Designing a minibinder against a Larsenimonas diphosphokinase

The target is 2-amino-4-hydroxy-6-hydroxymethyldihydropteridine diphosphokinase from Larsenimonas.

Target sequence: MTEVLLGIGSNLNPTHHLRLALDALNARFGPIATSRVFESQPVGFDSTNLFYNMVVAISTPLPPEILAEQLKAMEYQLGRPENARKFASRVIDIDVLTHGESVLQKDGLVLPRNDITQYAFVLKPLAELRPHTPHPALGTTYQALWQQFSTATPQPLTPIHFEWQGRCISSPDAEHSL

Starting binder: MSKKDKREVKELLKEVKKAKNLEEAVKKVQKKQEEFRKKGKSSKEATIAFSRILDAILTLFYPESAKKRLKKLNQ

Predicted starting complex, target first:
């Protein structure tokens, strides 16, 4: 059994699709650990829909390439179109960020995922969920990476209220923490 | 997926059920997925079909923790 860290995002009915994704992950892989949910402005192709992003920890015996294919199947079953390039909206994306301590670069799969060091909407929730875990390639903890990133490269994020299975898994920051 | 492709996937399910452990079963799936990719047979339908085989593998080697949860996904 290996710990895998997943990045999850949606900008189309995102509360609904994140809940469906969490249900599917929980049903397939057993108990999951969840970060807070963050809202951000989209970059790139669509500026009209806000993104919700989170990080989830799962435990699985599946190797990285197989897990990535199973997550692709899950995205299809949750409503992702086969030709996603024709659509500006992202129904659901579920990406492998890390698979244990694996360092891997092949066509179509890069671990640890480069997004970890490029985007606040990945790094912030990751650092909240696993603050003391070292990045497998860099050796720096996610908390330390976030401290460096947030000082050098502002990307606005808003933690939001979010419930799953009748439980509050995310809350906004306290007012004095703004 | 062609009728031939569907038969190959059904045969793969029988092969993974004979595997002695998870590692062997997973390697059989990986080999078949790569064969489909090289022949240009990757598709949404094929991706879902392989995922159902992976669910069967998880049920076979982790039966008590997986059985109830996977029922919801396969309805």
């Amino acid at each position: 059994m290996t710990e895998v860290l997943l990045g999850i995002g949606s900008n189309l009915n995102p509360t609904h699709h994140l809940r469906l994704a969490l249900d599917a992950l929980n049903a397939r892989f057993g108990p999951i650990a969840t970060s807070r949910v963050f809202e951000s402005q989209p970059v790139g192709f669509d500026s009209t829909n806000l993104f919700y992003n989170m990080v989830v920890a799962i435990s699985t015996p599946l190797p990285p390439e197989i897990l990535a294919e199973q997550l692709k199947a899950m995205e299809y079953q949750l409503g992702r179109p086969e030709n996603a390039r024709k659509f500006a909206s992202r129904v659901i994306d579920i990406d492998v960020l890390t698979h244990g301590e694996s360092v891997l670069q092949k066509d179509g799969l890069v671990l640890p995922r480069n997004d970890i060091t490029q985007y606040a909407f990945v790094l912030k929730p990751l650092a909240e969920l696993r603050p003391h875990t070292p990045h497998p390639a860099l050796g720096t903890t996610y908390q330390a990476l976030w401290q460096q990133f947030s000082t050098a490269t502002p990307q606005p994020l808003t933690p939001i209220h979010f419930e799953w299975q009748g439980r509050c898994i995310s809350s906004p920051d306290a007012e004095h923490s703004l | 997926m062609s009728k031939k492709d569907k038969r190959e996937v059904k045969e793969l399910l029988k092969e993974v059920k004979k595997a002695k452990n998870l590692e062997e079963a997973v390697k059989k799936v990986q080999k078949k997925q790569e064969e489909f990719r090289k022949k240009g047979k990757s598709s949404k339908e094929a991706t879902i079909a392989f995922s159902r085989i992976l669910d069967a593998i998880l049920t076979l080697f982790y039966p008590e923790s997986a059985k109830k949860r996977l029922k919801k996904l396969n309805q």

Every structure and every change in binding described here is a computer prediction, not a measurement.

In which direction does binding move when the starting binder takes the swaps Arg37Ser, Leu54Gln and Leu73Asn? Predicted binding deteriorates sharply, and the variant has no reliable placement on the target. Binder Leu54 originally rests on the target's Ile66 and Gln70, binder Leu73 covers target Ala24, Ala27 and Arg28, and binder Arg37 only grazes target Glu69. Making both leucines polar plausibly costs hydrophobic packing, though no single swap can be blamed. The starting design remains the reference, the best design so far.

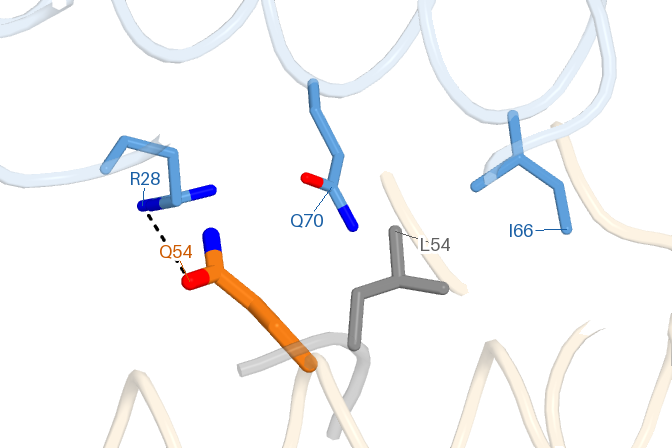
Leu54Gln beside target Arg28, Ile66 and Gln70, with the old side chain gray, the new one orange and target residues blue. These views use one predicted model apiece and draw its polar contacts as dashes; some don't hold up in repeat predictions, and the text doesn't count them.

Are Lys4Glu, Arg69Tyr and Lys72Tyr together likely to harm binding? No, they are predicted to help, and this variant becomes the reference. Binder Arg69 lies against target Ala27 and Gly30 and hydrogen-bonds to the backbone of Asn26 and Ala27. Its replacement, tyrosine, covers target Ala27 and Arg28, with a backbone-to-backbone bond to Ala27. Binder position 72, previously without a lasting contact, now lies across target Asp23, Ala24 and Ala27, while position 4 stays clear of the target. Small alanines leave room for flat rings, which may explain the gain, but other contacts also shift and this step cannot apportion the credit.

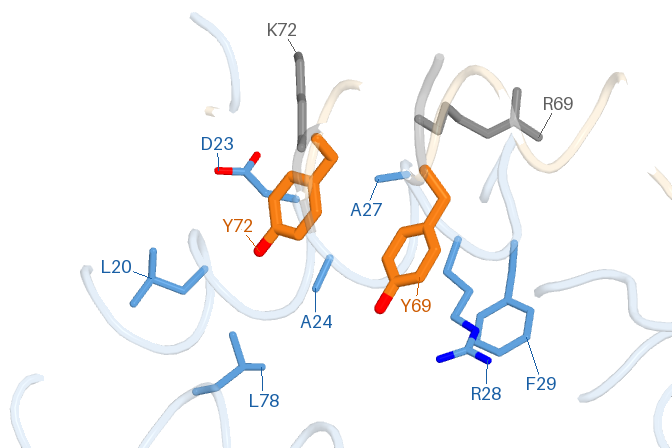
Arg69Tyr and Lys72Tyr with target residues including Asp23, Ala24, Ala27 and Arg28.

Does the binder gain or lose affinity with Gln30Val, Ser51Asn and Tyr62Trp? It loses a great deal of predicted affinity, and the reference stands. In the reference, binder Gln30 touches target Ile66, binder Ser51 hydrogen-bonds to target Gln70, and binder Tyr62 leans on target Pro61. The larger asparagine or tryptophan might crowd its neighbours, but the variant's placement is too uncertain to tell.

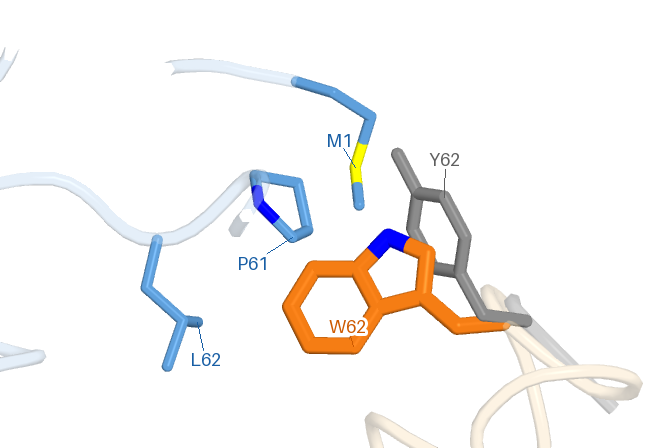
Tyr62Trp laid onto the earlier design's pose, near target Met1, Pro61 and Leu62.

What does Tyr69His do to binding? Predicted binding is reduced, so tyrosine stays. The histidine still meets target Arg28 but gives up both the packing and the backbone bond with target Ala27. Its smaller, more polar ring seems to cover this patch less well.

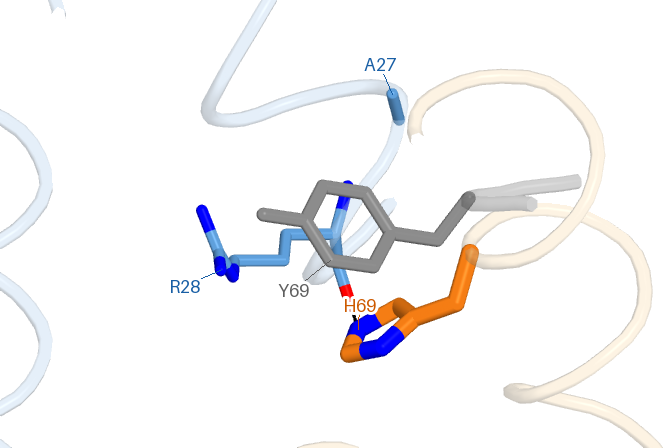
Tyr69His beside target Ala27 and Arg28.

Should we worry about Ser43Thr? No, it is expected to enhance binding, and it joins the reference. Serine in this binder loop has no consistent partner, whereas threonine brushes target Glu82, and neighbouring binder Lys44 gains a backbone hydrogen bond with that glutamate. The added methyl group may help settle the loop.

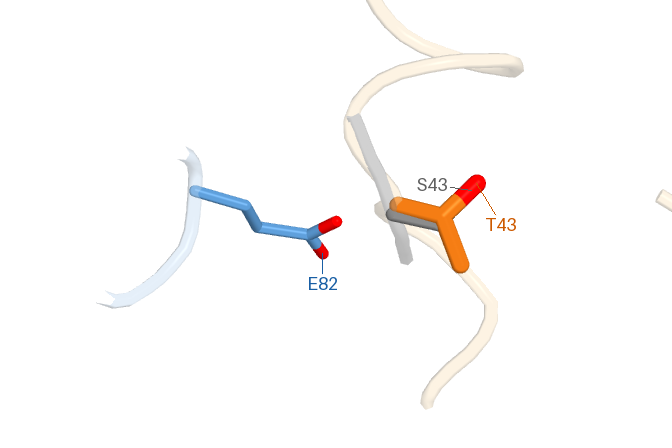
Ser43Thr near target Glu82.

Which way does Tyr69Glu shift binding? Steeply downward in the prediction, so the reference is unchanged. Binder Tyr69 covers target Ala27 and Arg28 and, in the current reference, hydrogen-bonds to that arginine. Glutamate could in principle pair with it, yet no dependable binding arrangement emerges. An opposite charge apparently cannot replace the ring's broad surface.

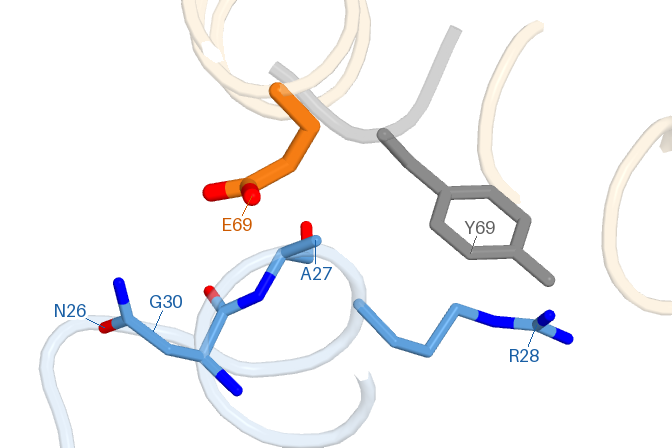
Tyr69Glu laid onto the earlier design's pose, with target Asn26, Ala27, Arg28 and Gly30.

Is Ala66Gly likely to be harmful? No, it is computed to be beneficial and is carried forward. Neither alanine nor glycine at this spot in the binder's fourth helix holds a contact with the target. Binder Lys44 even loses its bond to target Glu82, and binder Lys68 loosens its hold near target Asn26 and Ala27. The contacts do not explain the improvement.

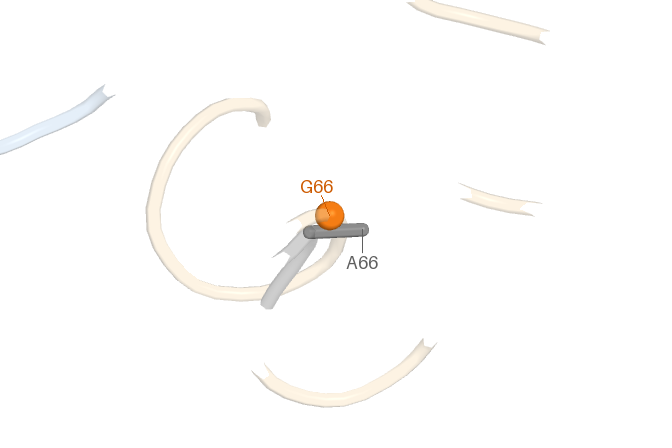
Ala66Gly, with no target residue close enough to be drawn.

Is affinity gained or lost with Leu22Phe, Arg37Leu and Leu54Tyr? Much is lost in the prediction, and the swaps are dropped. Binder Phe22 keeps the leucine's contact with target Pro61 and adds Leu62, binder Tyr54 still meets target Ile66 and Gln70, and binder position 37 stays out of contact. Binder Ser51 regains its bond to target Gln70, but binder Val26, Thr47 and Asp55 lose packing against target Pro63, Lys72 and Arg28, respectively. The bulkier rings may prop the surfaces apart, though neither is tested alone.

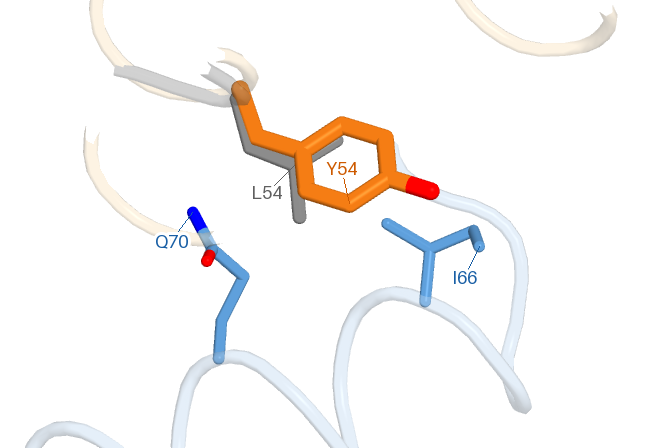
Leu54Tyr against target Ile66 and Gln70.

What is the consequence of Tyr72Ile? Modelled binding is greatly reduced, and the reference keeps its tyrosine. That ring spans target Asp23, Ala24 and Ala27, while isoleucine reaches only Ala27. Binder Asp55 also stops packing against target Arg28, and new contacts elsewhere do not compensate. A short, branched side chain seems a poor match for this stretch of target helix.

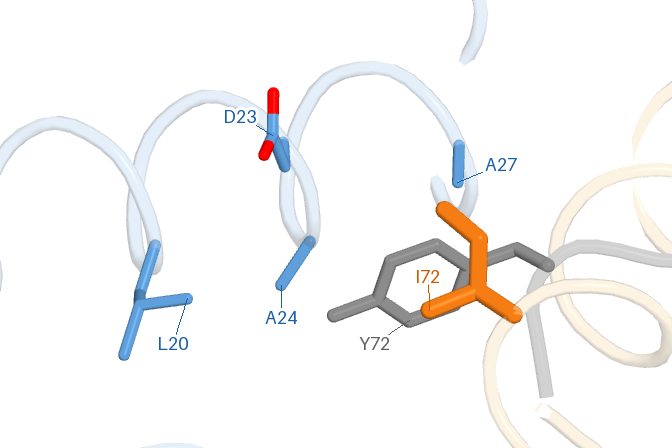
Tyr72Ile with target Leu20, Asp23, Ala24 and Ala27.

Is Tyr72Met a cause for concern? Yes, binding is predicted to worsen greatly, so the reference holds. Methionine reaches the same target residues as tyrosine, but binder Asp55 loses its packing on target Arg28, and binder Leu58 slips off target Pro61. Taken with the isoleucine result, this suggests that reach and hydrophobicity are not enough, and that the flat, rigid ring matters.

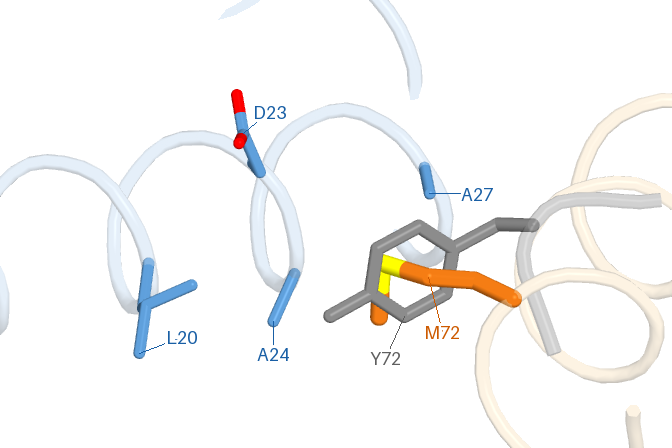
Tyr72Met with target Leu20, Asp23, Ala24 and Ala27.

In which direction do Lys44Ser, Tyr69Lys and Tyr72Lys take binding? Predicted binding deteriorates severely, leaving the reference in place. Binder Ser44 keeps the lysine's contact with target Tyr76 and adds packing and a hydrogen bond with target Glu82. Neither new lysine, however, keeps hold of the target patch around Ala27. Losing both rings is the likely cause, in line with the single swaps at those positions.

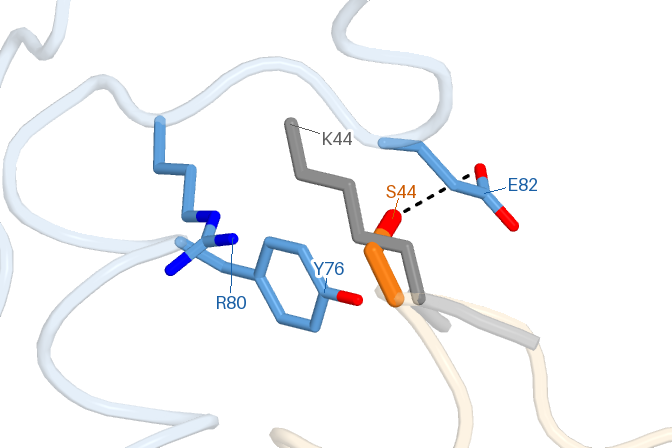
Lys44Ser near target Tyr76, Arg80 and Glu82.

Are Lys44Glu, Ile48Val and Leu54Ile likely to hurt binding? No, together they are predicted to be about neutral, and the reference is retained. Binder position 44 still rests on target Tyr76 despite the reversed charge. Binder Val48 keeps target Tyr76 but loses Gln77, while binder Ile54 adds target Leu62 to Ile66 and Gln70. Small gains and losses may cancel. Binder Asp55 again loses its packing on target Arg28, so that loss alone probably does not explain the results at binder position 72.

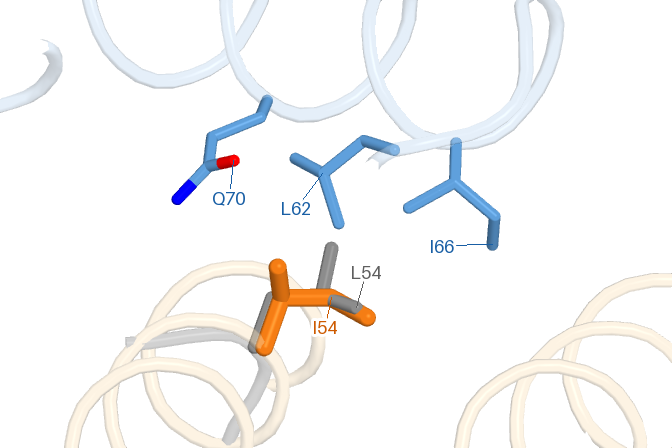
Leu54Ile with target Leu62, Ile66 and Gln70.

Does Lys44Met gain or lose affinity? It loses predicted affinity and is not kept. The binder adopts a different pose, in which methionine leaves target Tyr76 for Ala24, Met74, Gln77 and Leu78, with a backbone bond to Gln77. A hydrophobic side chain here may favor a competing arrangement, and a better-connected residue need not mean a better interface.

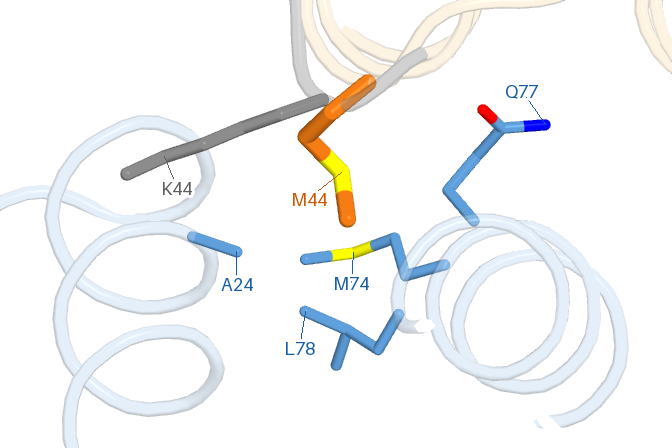
Lys44Met with the old binder laid onto the new pose, among target Ala24, Met74, Gln77 and Leu78.

What follows from Arg37Trp, Tyr62Glu and Tyr69Glu? Computed binding is drastically reduced, with no trustworthy pose, and the reference stays. Binder Arg37 has no regular partner, but binder Tyr62 covers target Met1 and Pro61, and binder Tyr69 covers target Ala27 and Arg28. Tyr69Glu is very damaging on its own in an earlier step, so little can be learned about the other swaps.

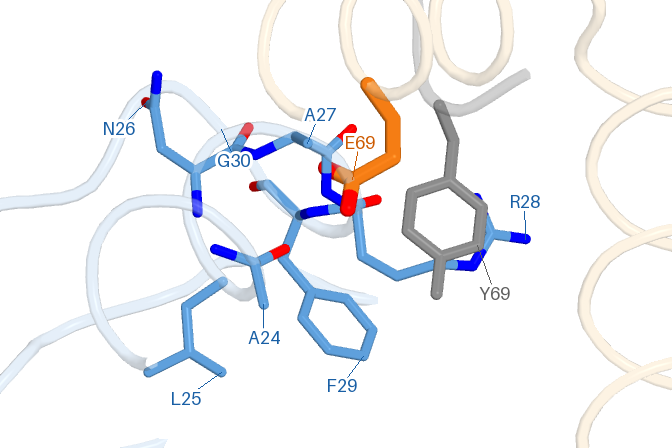
Tyr69Glu laid onto the earlier design's pose, beside target residues Ala24 through Gly30.

Should Lys44Glu, Leu58Met and Tyr69Asp worry us? Yes, predicted binding worsens dramatically, no convincing complex forms, and the reference is kept. In the reference, binder Lys44 touches target Tyr76, and binder Leu58 nestles against target Arg28, Pro61 and Leu62. Glutamate at binder position 44 is tolerated in an earlier combination, so suspicion falls chiefly on another acid replacing Tyr69 over target Ala27 and Arg28. The methionine's share is unknown.

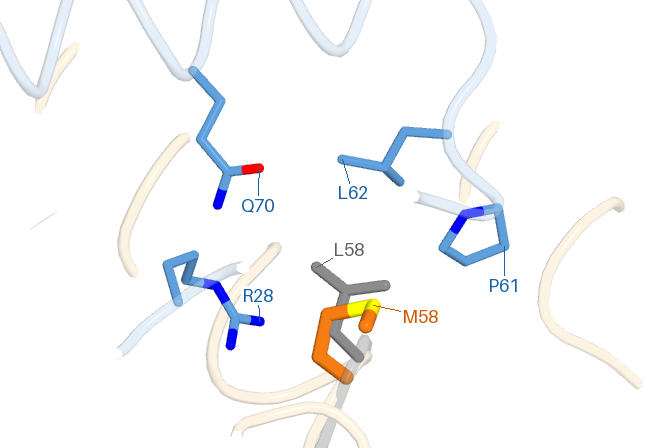
Leu58Met laid onto the earlier design's pose, with target Arg28, Pro61, Leu62 and Gln70.

The best design overall carries Lys4Glu, Ser43Thr, Ala66Gly, Arg69Tyr and Lys72Tyr. It is predicted to bind far better than the start, with a confidently modelled interface.

Final binder: MSKEDKREVKELLKEVKKAKNLEEAVKKVQKKQEEFRKKGKSTKEATIAFSRILDAILTLFYPESGKKYLKYLNQ

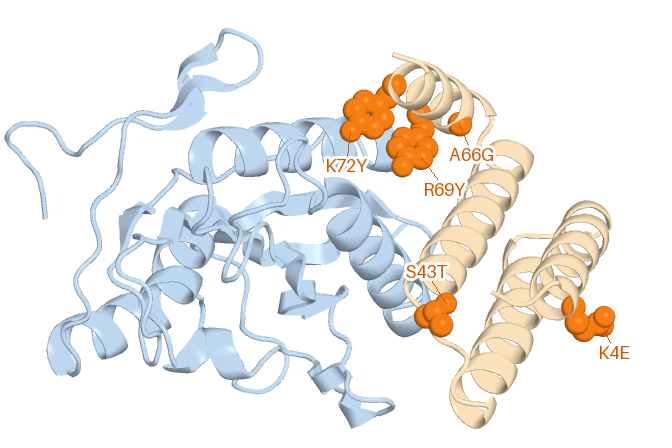
The whole final complex, with the target pale blue, the binder pale orange and side chains that differ from the start as orange spheres.

The predictions most clearly favor tyrosines at binder positions 69 and 72, covering the target helix from Asp23 to Arg28. They disfavor histidine or charged replacements at 69, and aliphatic ones at 72. Threonine at binder position 43 and glycine at 66 are also favored, despite making little or no contact.

The rest of the preferred interface is mostly hydrophobic, though these positions are not tested singly. Binder Leu22, Val26, Gln30, Leu54, Leu58 and Tyr62 cover the target's Pro61 to Gln70 region, with leucine or isoleucine suiting position 54 and polar or aromatic replacements there appearing only in much poorer variants. Binder Thr47 and Ile48 meet the target helix around Tyr76, and binder Asp55 forms a salt bridge with target Arg28 and a hydrogen bond with Gln70. At binder position 44, the predictions favor keeping a polar side chain against target Tyr76 and avoiding methionine, which changes the pose.